Client: A glutamate on SdhE, an FAD assembly factor from Alphaproteobacteria, sits among several side chains of my nanobody. What suits that site?

Target: MADPQAGQRKRLLFQSTRRGTKESDLILGGFAQAHLAGMDSGQLGRYSALLEQNDPDLLGWVIGTRTPPADHDNDVLALLIEFKNSLS

Starting nanobody: QVQLVESGGGSVQAGGSLRLSCAASGSTSSIVYMGWFRQAPGKEREGVAALFKIGGITYYADSVKGRFTVSLDNAKNTVYLQMNSLKPEDTALYYCAAGVGFTPDPLSPENYDYWGQGTQVTVSA

This is the structural model for those sequences.
């Protein structure tokens, strides 16, 4: 059966790998390559909302140097943090 | 909260090698970047090499690429700068620095929060 979110996954992978720093390529690009295929539509929406944030905020939340706002303190951010912890 | 202690400086002839060490202590879990900077007399402090601790991404000034290597021993909270093929132009006071936040420019000194006392490197012709 065709994946009805395939276009969204492709767009999010592109956004995850085109943010302009080695840090974002490692963390966001790596996460996207490992996890996008397994995300449900709600998770894809939450990830899309995270990617709309600027990198100092988003990467700060993932690294733990900034407190995420309640709107973005969700299961996808938790997966991102877990992915980042696997890299060290 | 974070203390940085450099060592390994000294005098060497051009073409030689030196290895600098920077031991970090205190609240080291907050550190996300470790950087090496240098300042020659009458010049601005400049970035030499930096390391993003997550995944070990490295950054180098163009003037040192291929000659200097930054590395981290996580178990010892110690960052190293291996300096090969040294030139008289590398003569400077070398500083270790630690940053606690994400930065788009890890070779810029204004993005670093903690600094060591510096160690002198002198390269004679």
């Amino acid at each position: 059966m065709a994946d009805p979110q395939a276009g969204q996954r492709k767009r999010l992978l592109f956004q995850s790998t085109r943010r302009g720093t080695k840090e974002s390529d490692l963390i966001l690009g790596g996460f996207a390559q490992a996890h996008l295929a397994g995300m449900d539509s709600g998770q894809l929406g939450r990830y899309s909302a995270l990617l709309e944030q600027n990198d100092p905020d988003l990467l700060g939340w993932v690294i733990g140097t900034r407190t995420p706002p309640a709107d973005h303190d969700n299961d996808v951010l938790a997966l991102l943090i877990e992915f980042k912890n696997s890299l060290s | 909260q974070v203390q940085l202690v450099e060592s390994g400086g000294g005098s060497v002839q051009a073409g030689g090698s030196l290895r600098l060490s920077c031991a970090a202590s205190g609240s080291t879990s907050s550190i996300v970047y470790m950087g090496w900077f240098r300042q020659a007399p009458g010049k601005e402090r400049e970035g030499v090499a930096a390391l993003f601790k997550i995944g070990g991404i490295t950054y180098y000034a163009d003037s040192v690429k291929g000659r200097f290597t930054v590395s981290l021993d996580n178990a010892k909270n110690t960052v190293y700068l291996q300096m090969n093929s040294l030139k008289p132009e590398d003569t400077a006071l070398y500083y270790c620095a630690a940053g606690v936040g994400f930065t788009p420019d890890p070779l810029s000194p204004e993005n670093y929060d903690y600094w060591g006392q510096g160690t002198q490197v002198t390269v004679s012709a």

Consultant: That is target E23, on a helix, hydrogen-bonded to nanobody Y33 and Y59. Numbering is sequential along each chain, not by antibody convention. Every structure and binding effect here is computed rather than measured. Swaps are always in the nanobody, and each variant is made from and compared with the reference, the best design so far.

Client: I57, in CDR2, lies against target K22, E23 and L26. Is I57→M a gain-of-affinity swap?

Consultant: No, predicted affinity falls. Methionine keeps K22 and L26 but loses E23, perhaps because an unbranched chain fills this spot less well.

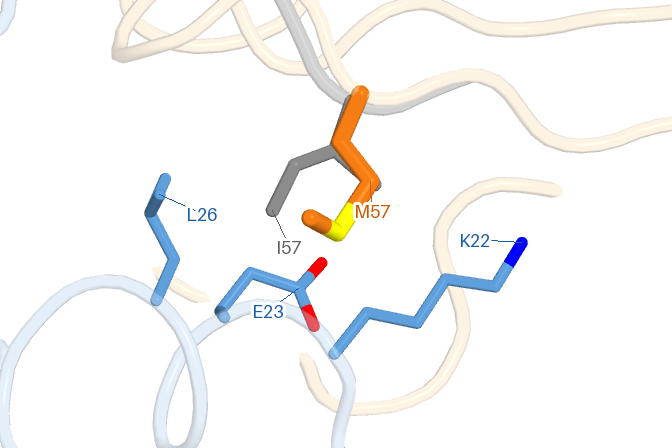
I57→M beside K22, E23 and L26, with the old side chain gray, the new one orange and target residues blue. Dashes in these pictures mark polar contacts in a single prediction; a bond that most other predictions lack is treated as absent in the text.

Client: G101, in CDR3, only grazes target T65. Is binding worse or better with G101→E?

Consultant: Better, as modelled, so this becomes the reference. The glutamate forms a salt bridge with target R66, the likely source of the gain, and nanobody F102 now reaches target T21.

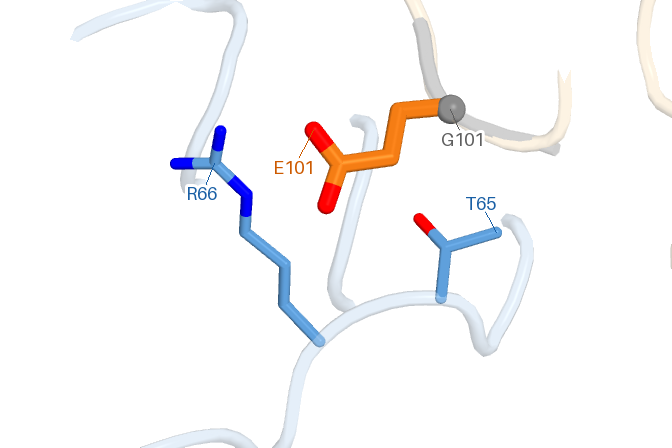
G101→E with target T65 and R66.

Client: Y59, in CDR2, rests on target K22 and hydrogen-bonds to E23. Does Y59→D favour or disfavour binding?

Consultant: It strongly disfavours predicted binding, and no reliable pose emerges. Aspartate is much shorter and would probably bring negative charge near E23.

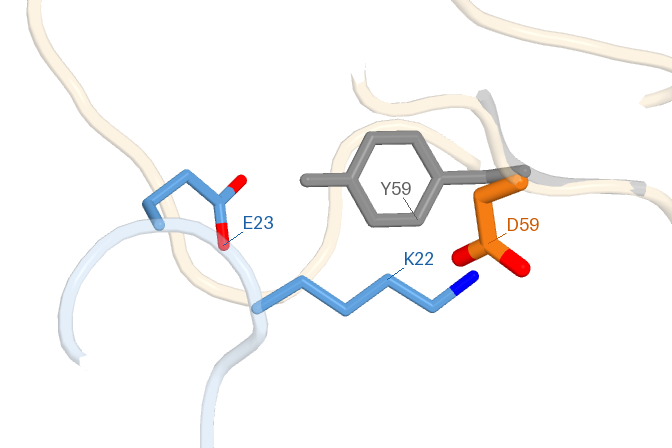
Y59→D laid onto the earlier pose, by target K22 and E23.

Client: F102, in CDR3, contacts target T21, E23, D55, P56 and L59. Any penalty from F102→K?

Consultant: Yes, a large predicted one, with no trustworthy placement. Despite the nearby acids, lysine seems a poor substitute for a ring against proline and leucine.

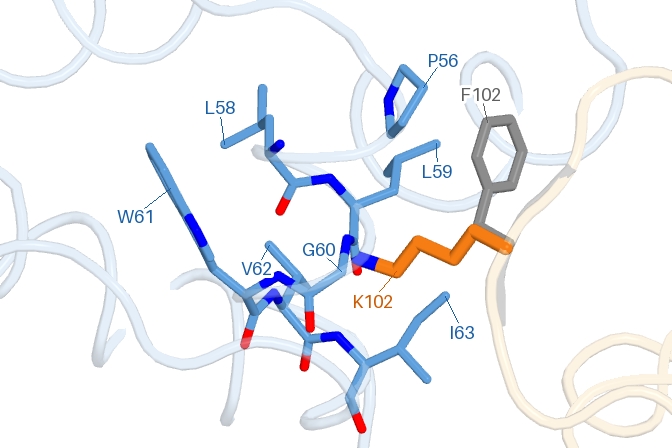
F102→K laid onto the earlier pose, near target P56, L59 and I63.

Client: Back to Y59, on target K22 and E23. Does Y59→F raise affinity?

Consultant: No, computed affinity drops sharply and the pose becomes uncertain. Only the hydroxyl is removed, which suggests its hydrogen bond to E23 is crucial.

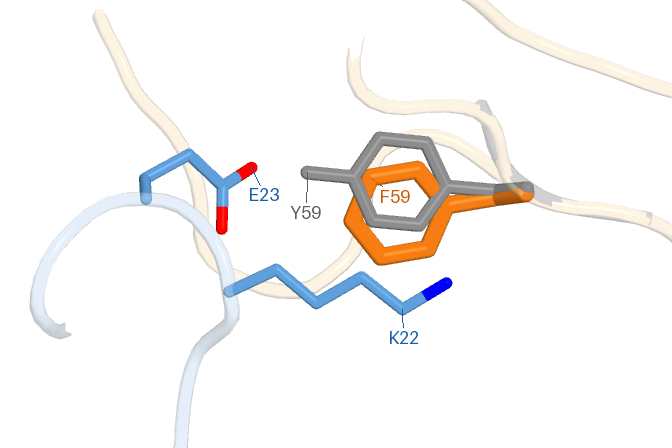
Y59→F laid onto the earlier pose, by target K22 and E23.

Client: F52, in CDR2, touches target E23, I27 and I63; I57 meets K22, E23 and L26; V100 brushes T65. Worse or better with F52→M, I57→L and V100→R?

Consultant: Far worse in the prediction, with no dependable pose. Losing the F52 ring may matter, but the swaps cannot be separated.

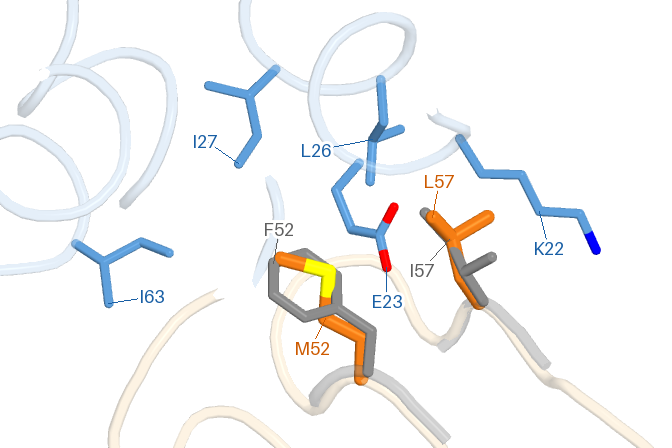
I57→L and F52→M with target K22, E23, L26, I27 and I63.

Client: G56 has no lasting target contact, and V100 only skims T65. Comment on G56→R with V100→L.

Consultant: The pair favours predicted binding and joins the reference. Arginine finds no steady partner and leucine still only skims T65, so the contacts don't explain the gain.

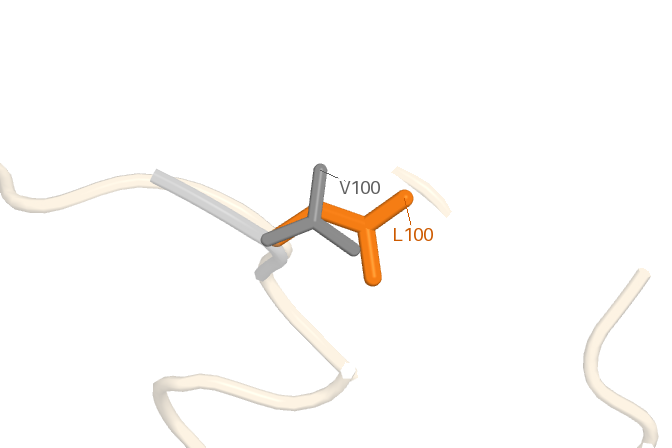
V100→L, with no target residue close enough to draw.

Client: E101 pairs with target R66, and F102 covers T21, E23, D55, P56 and L59. Any penalty from E101→D with F102→Y?

Consultant: Yes, a computed penalty. Aspartate keeps the salt bridge and hydrogen-bonds to T65, while tyrosine hydrogen-bonds to T21 and keeps the other contacts. The new bonds may not repay the cost of shedding water; either swap could be responsible.

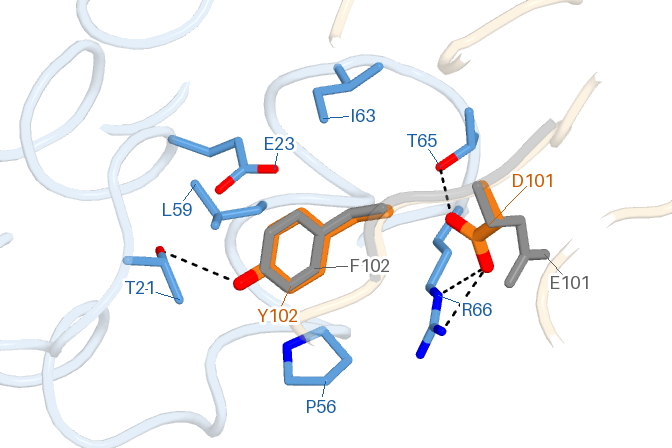
F102→Y and E101→D near target T21, E23, P56, L59, T65 and R66.

Client: V32, in CDR1, lightly touches target I63 and T65, while Y59 meets K22 and E23. Is V32→N with Y59→W a gain?

Consultant: No, expected affinity falls steeply, without a credible pose. Tryptophan lacks the tyrosine hydroxyl, which fits the earlier Y59 losses, though asparagine may contribute.

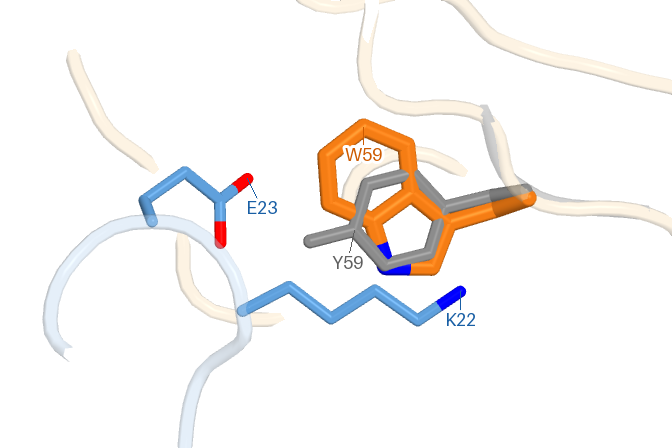
Y59→W laid onto the earlier pose, by target K22 and E23.

Client: I57 sits on target K22, E23 and L26, G99 has no steady contact, and T103 grazes E23. Worse or better with I57→L, G99→L and T103→N?

Consultant: Better, by prediction, and all three carry forward. Each position keeps its previous contacts, while nanobody V32 settles against target I63. A subtle shift in the loops is possible, but no single swap earns the credit.

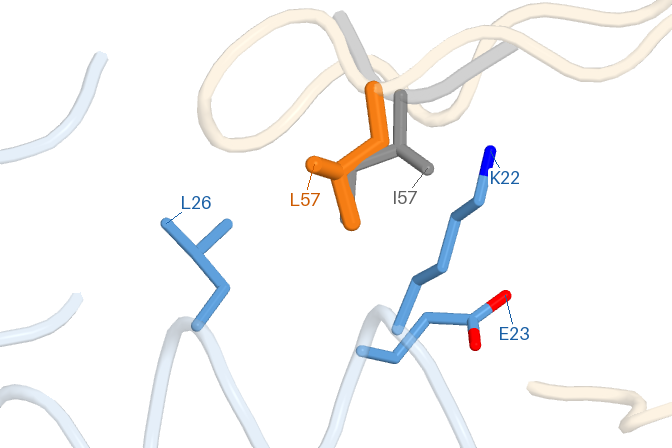
I57→L with target K22, E23 and L26.

Client: F102 now lies on target E23, D55, P56 and L59. Does F102→N favour binding?

Consultant: It disfavours modelled binding. Asparagine contacts only target L59 and I63. Nanobody I54 gains I27, but V32 loses I63 and Y59 loses its packing against E23. A small polar group probably covers this patch poorly.

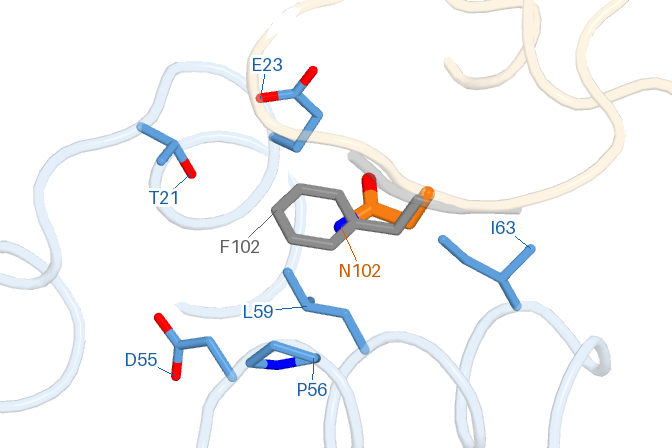
F102→N near target E23, D55, P56, L59 and I63.

Client: F52 contacts target E23, I27 and I63; I54, in CDR2, contacts I63, K84 and L87; L100 brushes T65. Any penalty from F52→M, I54→L and L100→N?

Consultant: Yes, a heavy predicted penalty. Methionine keeps only E23, leucine trades I63 for I27, and asparagine still brushes T65. Weaker coverage of I63 is a plausible cause, though no swap is isolated.

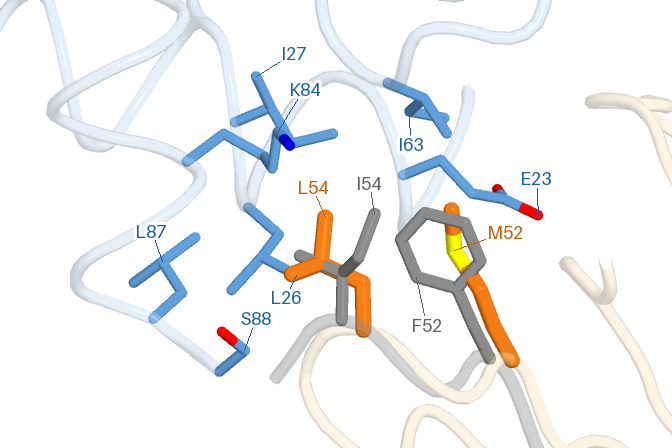
I54→L and F52→M near target E23, I27, I63, K84 and L87.

Client: Y33, in CDR1, and Y59 both pack against and hydrogen-bond to target E23, and Y59 also touches K22. Does Y33→L with Y59→E improve affinity?

Consultant: No, computed affinity is far lower and no convincing pose remains. Both hydroxyls disappear, and the new acid may repel E23. Y33's own share is unresolved.

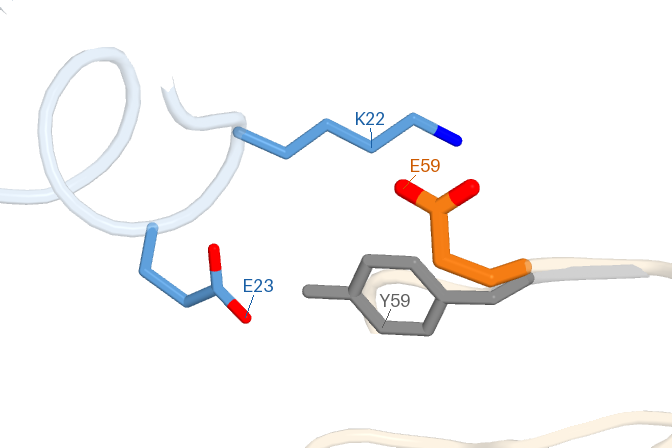
Y59→E laid onto the earlier pose, by target K22 and E23.

Client: On this reference, with F102 against target E23, D55, P56 and L59, is F102→K worse or better?

Consultant: Again far worse, as predicted. This time lysine is placed, touching T21, E23 and L59 but missing D55 and P56. Nanobody I54 gains I27, and Y59 stops packing on E23. Charge apparently cannot replace the ring's broad surface.

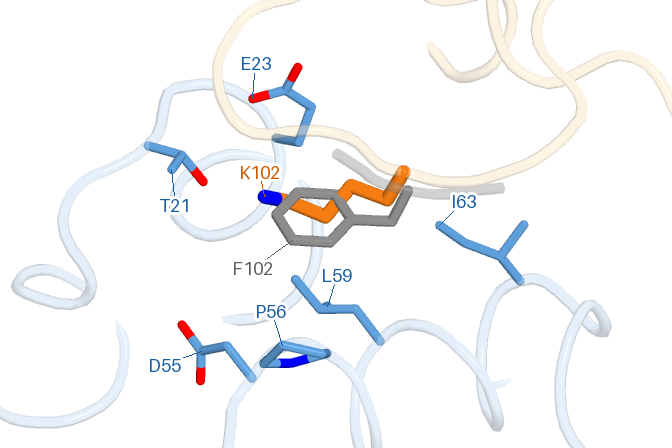
F102→K near target T21, E23, D55, P56 and L59.

Client: I54 nestles among target I63, K84 and L87. Comment on I54→R.

Consultant: It greatly disfavours predicted binding, leaving the pose unresolved. Arginine would likely put a bulky positive group into a greasy patch beside K84.

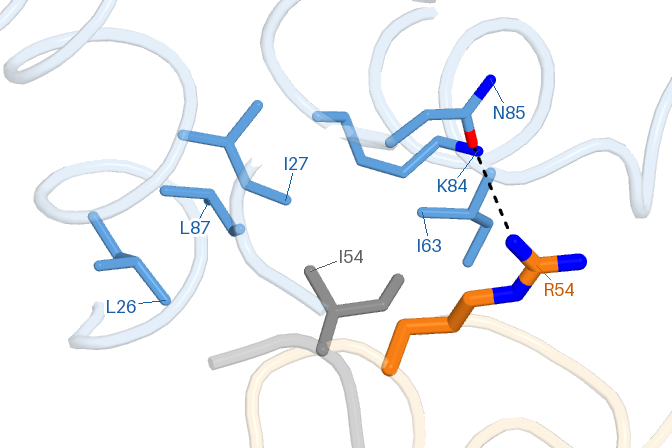
I54→R near target I27, I63, K84 and L87.

Client: F52 spans target E23, I27 and I63. Any penalty from F52→G?

Consultant: Yes, a large one in the model. Glycine scarcely reaches E23. Nanobody I54 and F102 pick up I27, and F102 also I63, but V32 and I54 lose I63, and T58 loses its backbone hydrogen bond to target K22. The ring seems to hold its neighbours in position.

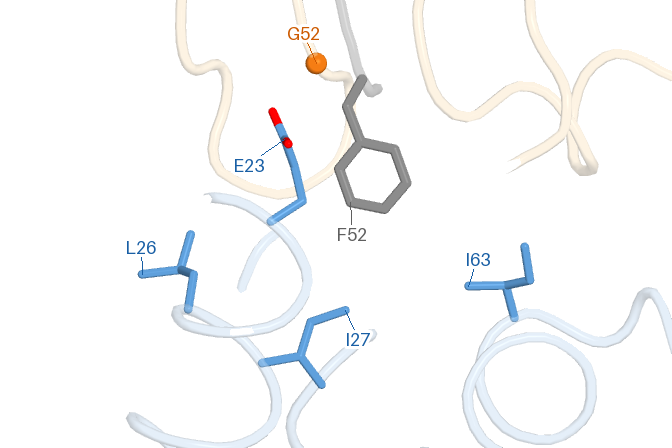
F52→G with target E23, L26, I27 and I63.

Client: V32 leans on target I63. Is V32→I a gain-of-affinity swap?

Consultant: No, predicted affinity is about the same, so the reference stays. Isoleucine keeps I63 and adds T65, suggesting spare room but little reward for filling it.

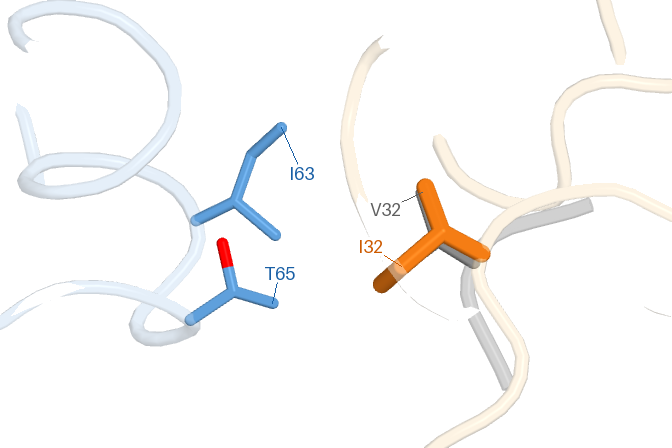
V32→I with target I63 and T65.

Client: Which design is best overall?

Consultant: The one carrying G56→R, I57→L, G99→L, V100→L, G101→E and T103→N. Its predicted binding is far better than the start's, with a confidently modelled interface.

Final nanobody: QVQLVESGGGSVQAGGSLRLSCAASGSTSSIVYMGWFRQAPGKEREGVAALFKIGRLTYYADSVKGRFTVSLDNAKNTVYLQMNSLKPEDTALYYCAALLEFNPDPLSPENYDYWGQGTQVTVSA

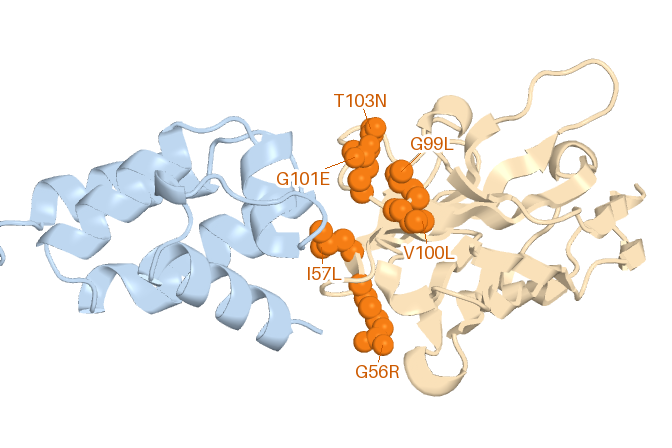
The final complex, with the target pale blue, the nanobody pale orange and changed side chains as orange spheres.

Client: So what does this target want?

Consultant: The predictions favour hydrogen-bond donors around target E23, above all nanobody Y59, alongside Y33, which is never changed alone. They favour phenylalanine at nanobody 52, over target I27 and I63, and at 102, over P56 and L59. Branched hydrophobic side chains suit nanobody 32 and 54, against target I63, and 57, against L26, while nanobody T58's backbone holds target K22. Glutamate at nanobody 101 is favoured too, although its salt bridge to R66 is not among the final model's main contacts.

They argue against losing the Y59 hydroxyl, shrinking F52, putting positive charge at 54 or 102, and assuming that extra contacts mean tighter binding.